# Mutating a nanobody against a Schistosoma haematobium protein-tyrosine-phosphatase

Target phosphatase sequence: MDEIIPGLWLGPMPFAENISVLKRNGIMSILTLDILPLDCNVFKGFNMKFLYLRDEPSQDLLEILEDALSFIDESIKNNSNILVHCAMGVSRSASVVIAYLMRRNHLSYEEAYNIVSTKRSIL

Starting nanobody (VHH) sequence: QVQLQESGGGLVQAGGSLRLSCAASGTIDDVLMMGWYRQAPGKERELVASIFINGKTNYADSVKGRFTISRDNAKNTVYLQMNSLKPEDTAVYYCAVLKPDPDRPGDLVFYWGQGTQVTVSS

This is the structural model for those sequences.
Amino acid sequence: MDEIIPGLWLGPMPFAENISVLKRNGIMSILTLDILPLDCNVFKGFNMKFLYLRDEPSQDLLEILEDALSFIDESIKNNSNILVHCAMGVSRSASVVIAYLMRRNHLSYEEAYNIVSTKRSIL
Amino acid sequence: QVQLQESGGGLVQAGGSLRLSCAASGTIDDVLMMGWYRQAPGKERELVASIFINGKTNYADSVKGRFTISRDNAKNTVYLQMNSLKPEDTAVYYCAVLKPDPDRPGDLVFYWGQGTQVTVSS
């Protein structure tokens, strides 16, 4: 997982063994963009949000975009570092992080994409 | 705080060349992008060229093949080589730096130079 901007992390699906790494990086919020949520018993104590999103070309991103961006913004404003993830952290979650940078900072797609790809080269 | 010092503007005939320079200083360890924007009279400021910390570049369609952005990391200086200049390139050219805002988590902030005039006569 990679820190894209201070407090905003992008990565693959976390497992129980990743909890110590999440905590060491100050991550207390998790946004899951996938077909199944994380196990809330495994990730107890995290502020979690799940938004259903298939990994396919569709308008599904637009349907969940406002909820996703609001959760990211609220987490950062409350000094809670946030992990945004899907299965691999290269498609669905990357698209949401790009959209967040575009809206929050009035960036073009190319500007936001290049910032993300600078920090996470496997896009 | 970021300080930007621009140089290299001026008057040139169509078909000519200019090289703009911008030296950045201050809190620049976390810079994500450096670039050049321009504003012609009565128009909005627009991106001309940008260079990211990984060396990737981006250009406006109107300048591709004519302009080249480059960076000297040792001097924290970005350059814009402008070749085959056209009267339509006449504008004030602004150096810009984009970095995280130290006071507002989640925000990025642009720092701007004062601008340098480029005038291309026909």

Nothing was assayed: all structures and effects on binding are model predictions. Residues are numbered sequentially along each chain, not by an antibody scheme.

## The site

The binder's CDR1 and CDR2 lay against the target helix spanning Glu110 to Thr118, while its CDR3 reached target Pro6, Arg104, Asn105 and Leu107. Each mutant of the binder was built on and compared with the baseline, the best design so far.

## CDR3 along target Pro6, Arg104 and Asn105

G106W/L108S was predicted to strongly destabilize the complex. In the binder's CDR3, Gly106 had only grazed target Ile5, Ile76, Tyr100, Arg104 and Asn105, while Leu108 had packed against Asn105 and made a backbone hydrogen bond to it. The mutant had no reliable pose, so neither added bulk nor lost packing could be singled out.

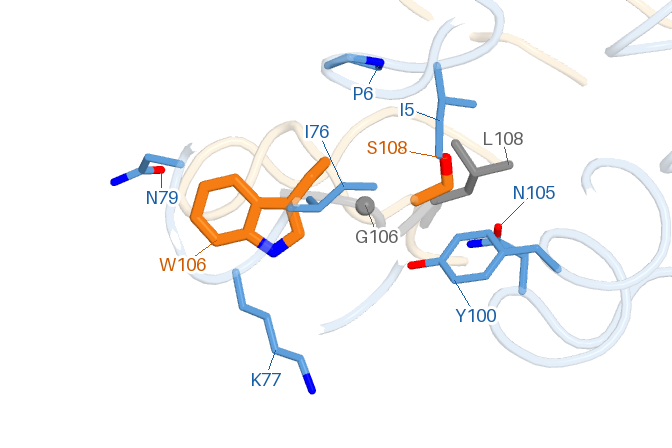
G106W/L108S near target Ile5, Ile76, Tyr100 and Asn105, with old side chains gray, new ones orange and target residues blue. Dashes in these pictures mark polar contacts in a single prediction; the text counts only contacts that most of the models share.

With D107K/F110M, the predicted affinity fell. Binder Asp107 had formed a salt bridge with target Arg104, and binder Phe110 had rested on target Leu107. No dependable pose emerged. Lysine would face a like charge, a plausible cost, although the methionine may also have contributed.

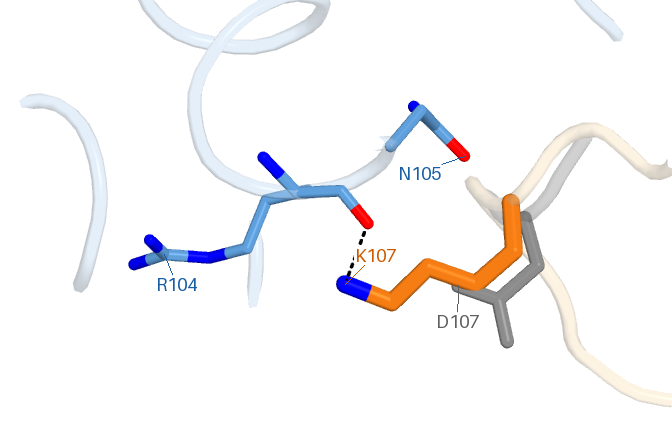
D107K beside target Arg104 and Asn105.

G106E/F110L likely disfavored complex formation, by a large predicted margin. It put a carboxylate near the greasy target residues Ile5 and Ile76 and removed the aromatic ring from target Leu107. Either could have hurt, and the model could not place the mutant with confidence.

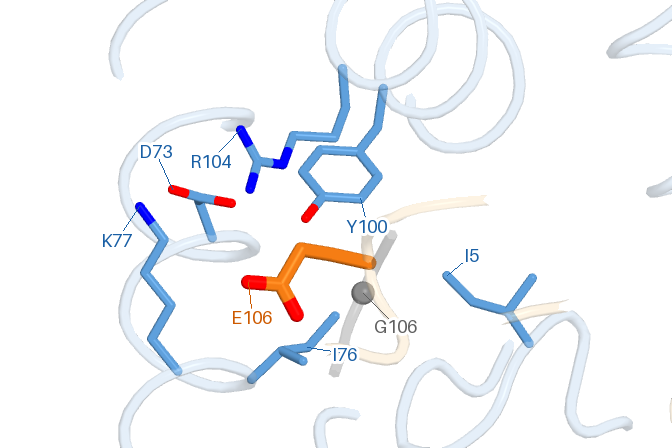
G106E among target Ile5, Asp73, Ile76, Tyr100 and Arg104.

The computed outcome of P100L was a large loss of binding. Binder Pro100, in CDR3, had packed against target Pro6, and the leucine mutant had no trustworthy pose. Since leucine is also nonpolar, proline's shape or its restraint of the loop backbone probably mattered.

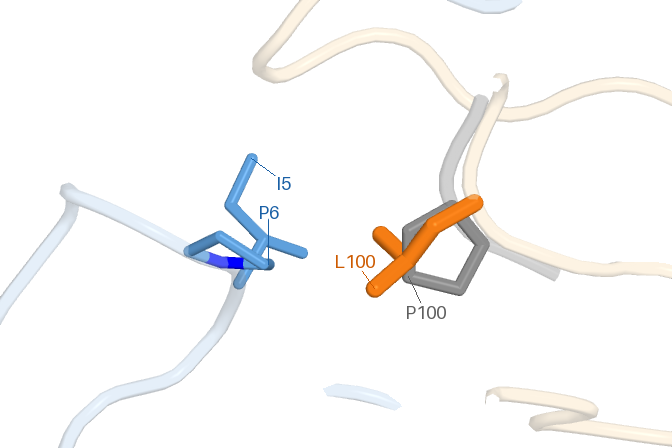
P100L beside target Ile5 and Pro6.

I53H/L108Q strongly destabilized the modelled complex. Binder Ile53, in CDR2, had leaned on target Thr118, and binder Leu108 on target Asn105. Both became more polar, and the uncertain pose left their effects inseparable.

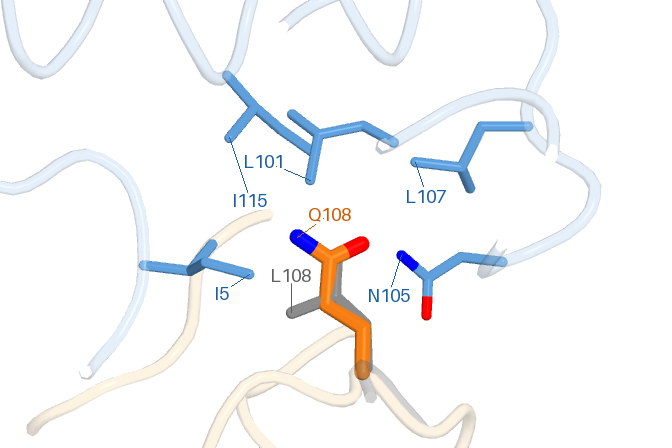
L108Q, laid onto the earlier design's pose, near target Ile5, Leu101, Asn105, Leu107 and Ile115.

With L108S alone, the predicted affinity fell sharply, again without a credible pose. Serine could in principle keep the backbone hydrogen bond to target Asn105, so the loss pointed to the leucine side chain. This mutation was also enough to account for the first mutant's result, leaving the effect of G106W unknown.

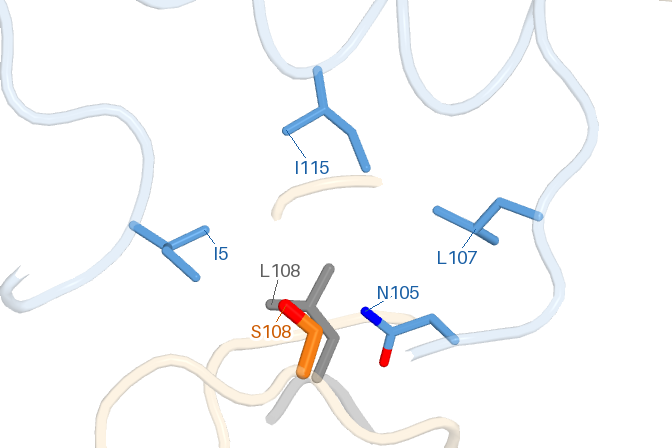
L108S near target Ile5, Asn105, Leu107 and Ile115.

## The CDR3 flank and the CDR2 edge

F110W likely favored complex formation, according to the model. Binder Trp110 packed against target Leu107 just as phenylalanine had, perhaps covering more of it with the larger ring. This mutant became the baseline.

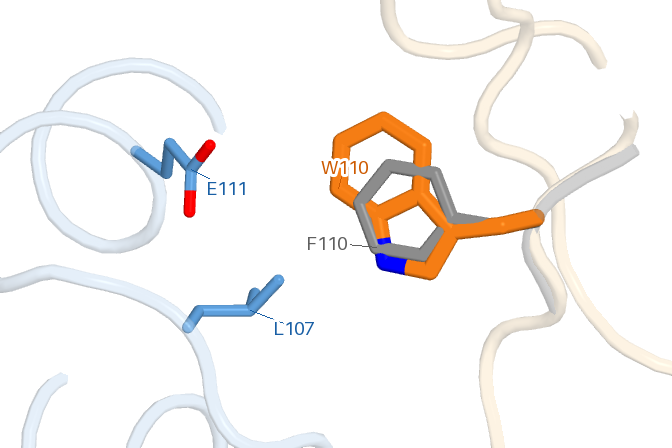
F110W beside target Leu107 and Glu111.

The predicted outcome of I53V/G106D was a large loss of binding. In this baseline, binder Ile53 only brushed target Thr118, and binder Gly106 still hovered near target Ile5 and Ile76. No reliable pose was found. As with glutamate, an acid in that partly nonpolar spot was a suspect, though neither was tested alone.

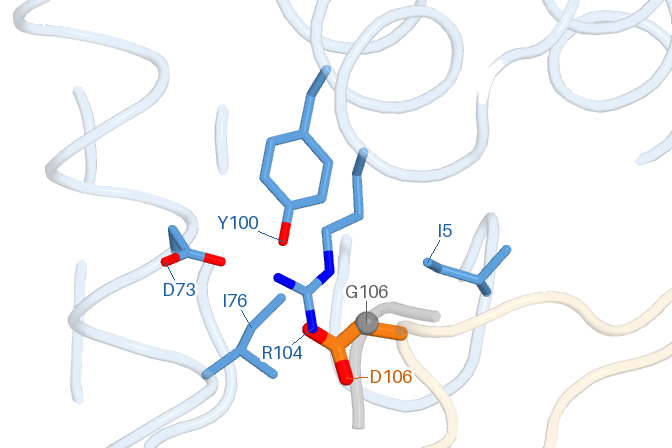
G106D among target Ile5, Asp73, Ile76, Tyr100 and Arg104.

K56V/G106V was predicted to destabilize the complex considerably. Binder Lys56, in CDR2, had hydrogen-bonded to and packed against target Asn114, which valine hardly reached. Binder Val106, however, packed against target Ile5, Ile76 and Arg104 and made a backbone hydrogen bond to Asn105, while binder Pro105 settled on target Pro6. Losing the lysine may have outweighed these additions.

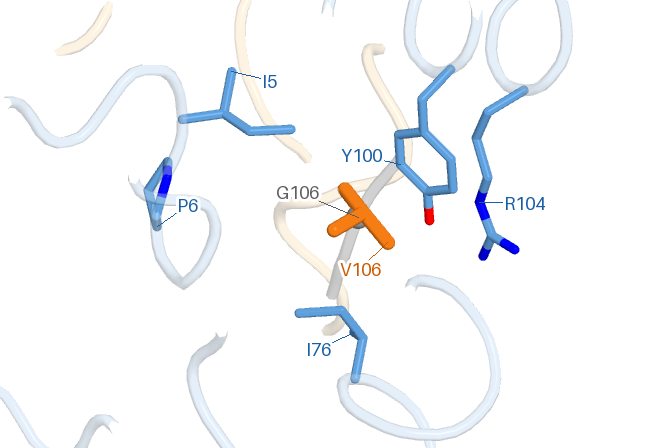
G106V among target Ile5, Pro6, Ile76, Tyr100 and Arg104.

## The CDR3 tip around target Pro6 and Ile76

With P105L/W110R, the predicted affinity rose. Binder Pro105 had made only glancing contacts, whereas Leu105 packed against target Pro6, Gly7 and Ile76. Binder Arg110 traded tryptophan's contact with target Leu107 for a salt bridge to target Glu111. Elsewhere, binder Gly106 gained a backbone hydrogen bond to target Asn105, and binder Lys56 left target Asn114 to hydrogen-bond with Ser117. Nonpolar cover and charge pairing could both have helped, and the two mutations entered the baseline together.

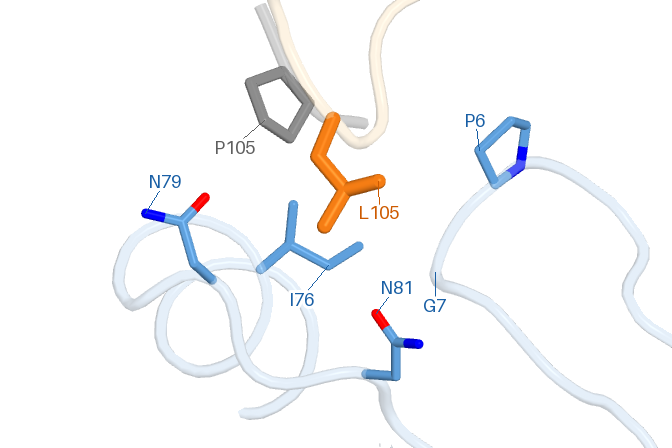
P105L near target Pro6, Gly7, Ile76, Asn79 and Asn81.

L98F/L105M likely disfavored complex formation, with a large computed drop. In CDR3, binder Phe98 packed against target Leu107, which the original leucine had only skimmed. Binder Met105 made a backbone hydrogen bond to target Arg104 but gave up the packing on Pro6, Gly7 and Ile76. The hydrogen bond from binder framework Tyr37 to target Glu111 also vanished. The new contacts apparently did not compensate.

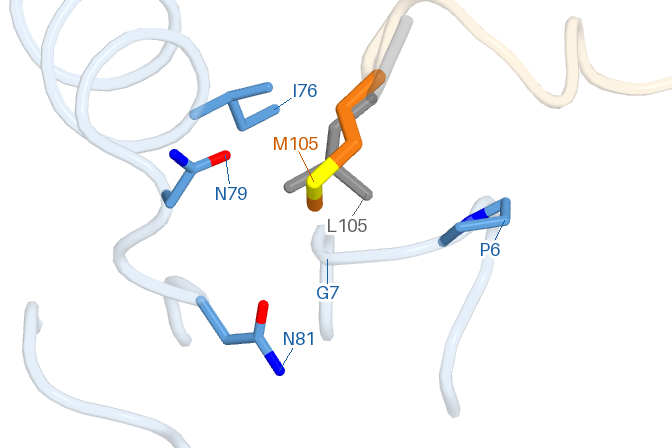
L105M near target Pro6, Gly7, Ile76, Asn79 and Asn81.

The modelled outcome of I53A/G106V was a large gain in binding, and it became the baseline. Binder Ala53 retained little of isoleucine's contact with target Thr118. Binder Val106 kept glycine's backbone hydrogen bond to target Asn105, packed against target Ile5, Ile76, Tyr100 and Arg104, and formed a backbone-to-backbone hydrogen bond with Pro6. Binder Lys56 returned from target Ser117 to pack on Asn114, and binder Tyr37 lost its bond to target Glu111.

A compact nonpolar side chain seemed to fill the hollow that glycine had left open. Still, G106V was never isolated, and its earlier pairing with K56V on a different baseline had fared poorly, so context probably mattered.

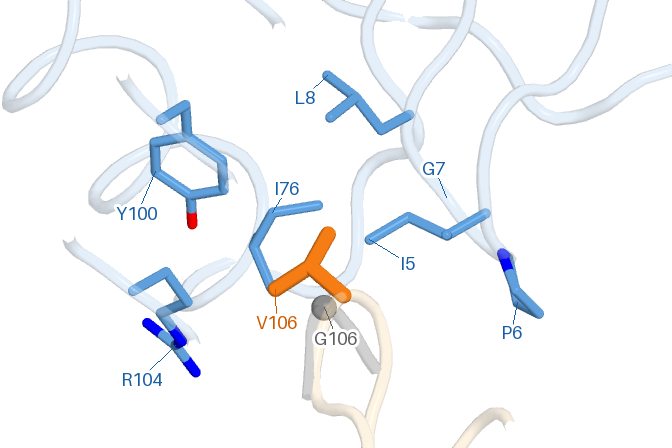
G106V among target Ile5, Pro6, Gly7, Leu8, Ile76, Tyr100 and Arg104.

L105R left the predicted stability of the complex essentially unchanged. Binder Leu105 had packed against target Pro6 and Ile76. Arginine packed against target Pro6, Gly7 and Asn79 and hydrogen-bonded to Asn79, Asn81 and the Ile76 backbone. The cost of stripping water from a charged group may have offset those bonds. The baseline kept leucine.

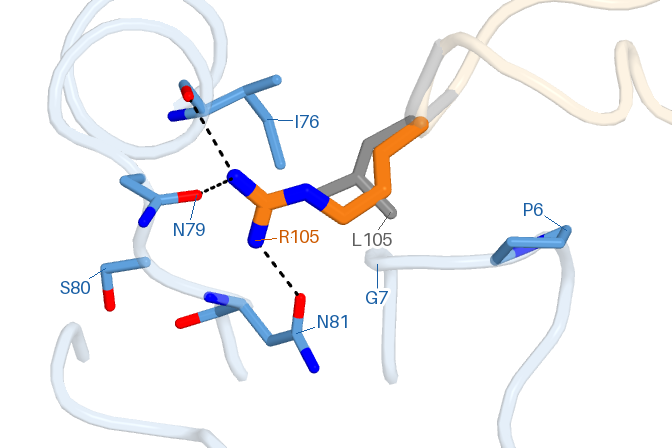
L105R near target Pro6, Gly7, Ile76, Asn79, Ser80 and Asn81.

## Contacts at target Arg104, Ile115 and Thr118

With N54S/D107G, the expected affinity fell steeply. In CDR2, binder Ser54 preserved asparagine's hydrogen bond and packing with target Thr118. Binder Gly107 lost the salt bridge to target Arg104 and only grazed Ile5 and Asn105. Nearby, binder Leu105 slipped off target Pro6 and binder Val106 off Arg104, both now touching target Gly7. Binder Tyr37 regained its bond to target Glu111. The missing salt bridge and a looser loop were the likelier causes, though D107G was not tested alone.

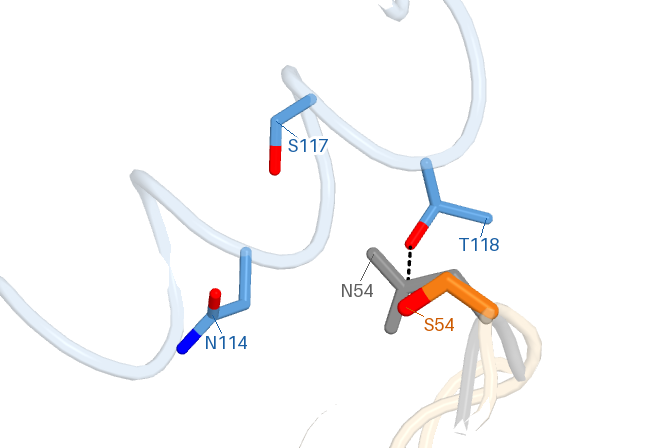
N54S beside target Asn114, Ser117 and Thr118.

L32I/L108F likely disfavored complex formation, and the predicted loss was large. In CDR1, binder Ile32 packed against target Ile115 as leucine had. Binder Phe108 kept leucine's contacts with target Ile5 and Asn105, including the backbone hydrogen bond, and added target Leu107 and Ile115. Only the packing of binder Lys56 on target Asn114 disappeared, so the contacts did not readily explain the drop.

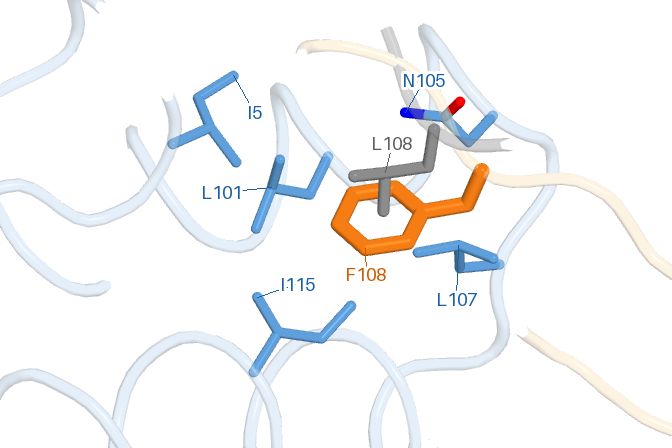
L108F near target Ile5, Leu101, Asn105, Leu107 and Ile115.

The computed outcome of L32D/L108E was a large loss of binding. Acids replaced the binder leucines that had covered target Ile115 (Leu32) and target Ile5 and Asn105 (Leu108). The pose became unreliable, plausibly because burying charges against largely nonpolar surface is costly.

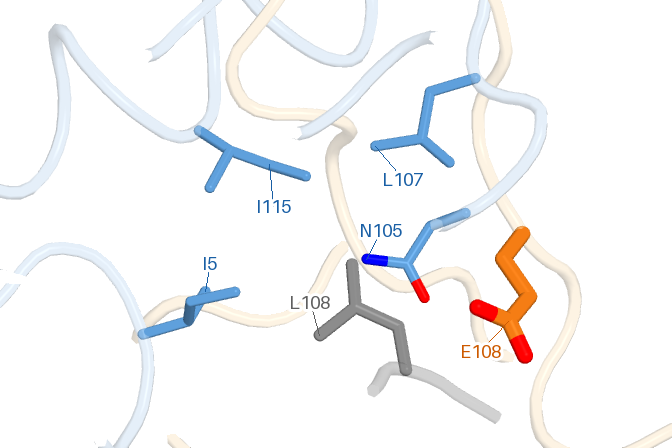
L108E, laid onto the earlier design's pose, near target Ile5, Asn105, Leu107 and Ile115.

L105Y/L108F was predicted to strongly destabilize the complex. Aromatic rings replaced the binder leucines packed against target Pro6 and Ile76 (Leu105) and target Ile5 and Asn105 (Leu108), and no convincing pose resulted. Both mutants containing L108F fared badly, suggesting that the ring fitted poorly, but the tyrosine's share remained unknown.

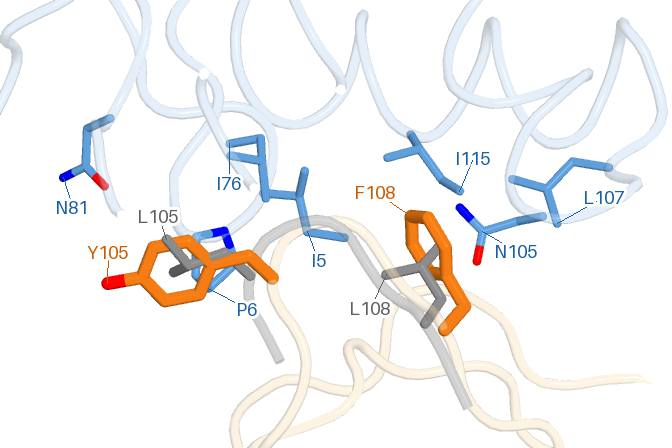
L105Y/L108F near target Ile5, Pro6, Ile76, Asn81, Asn105, Leu107 and Ile115.

## The resulting complex

The best design carried I53A/P105L/G106V/F110R relative to the start. Its predicted binding was far better, and its interface was modelled with confidence.

Final nanobody sequence: QVQLQESGGGLVQAGGSLRLSCAASGTIDDVLMMGWYRQAPGKERELVASIFANGKTNYADSVKGRFTISRDNAKNTVYLQMNSLKPEDTAVYYCAVLKPDPDRLVDLVRYWGQGTQVTVSS

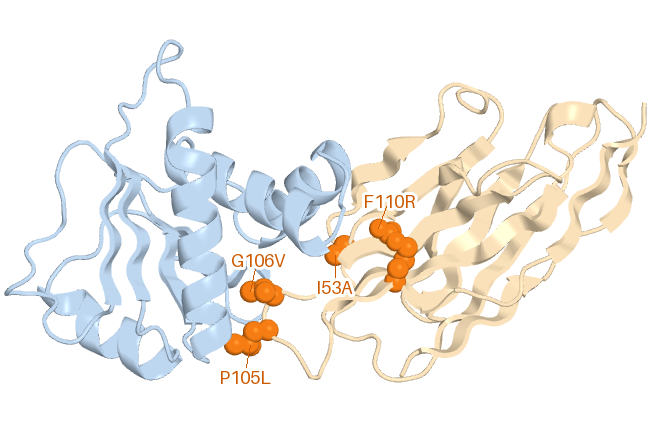
The whole final complex, with the target pale blue, the binder pale orange and side chains that differ from the start as orange spheres.

## What the target wants from a binder

The predictions favored a CDR3 that covered target Ile5, Pro6, Ile76 and Tyr100 with modestly sized nonpolar side chains: binder Pro100, Leu105, Val106 and Leu108. Backbone hydrogen bonds to target Pro6 and Asn105 accompanied this packing. Single mutations supported keeping Pro100 and Leu108, while position 105 accepted arginine about as well as leucine.

Two charge pairs flanked the patch, binder Asp107 with target Arg104 and binder Arg110 with target Glu111. At binder position 110, tryptophan against target Leu107 also improved on phenylalanine.

Along the target helix, the favored design kept nonpolar Leu32 on target Ile115, aromatic Phe52 on Glu111 and Asn114, long Lys56 on Asn114, and hydrogen-bonding Asn54 on Thr118. Alanine sufficed at binder position 53.

The predictions argued against replacing binder Pro100 or Leu108. With less certainty, because these mutations came in pairs, they also disfavored removing binder Asp107 or Lys56 and placing acids at binder positions 32 or 106. Extra contacts alone did not ensure better predicted binding.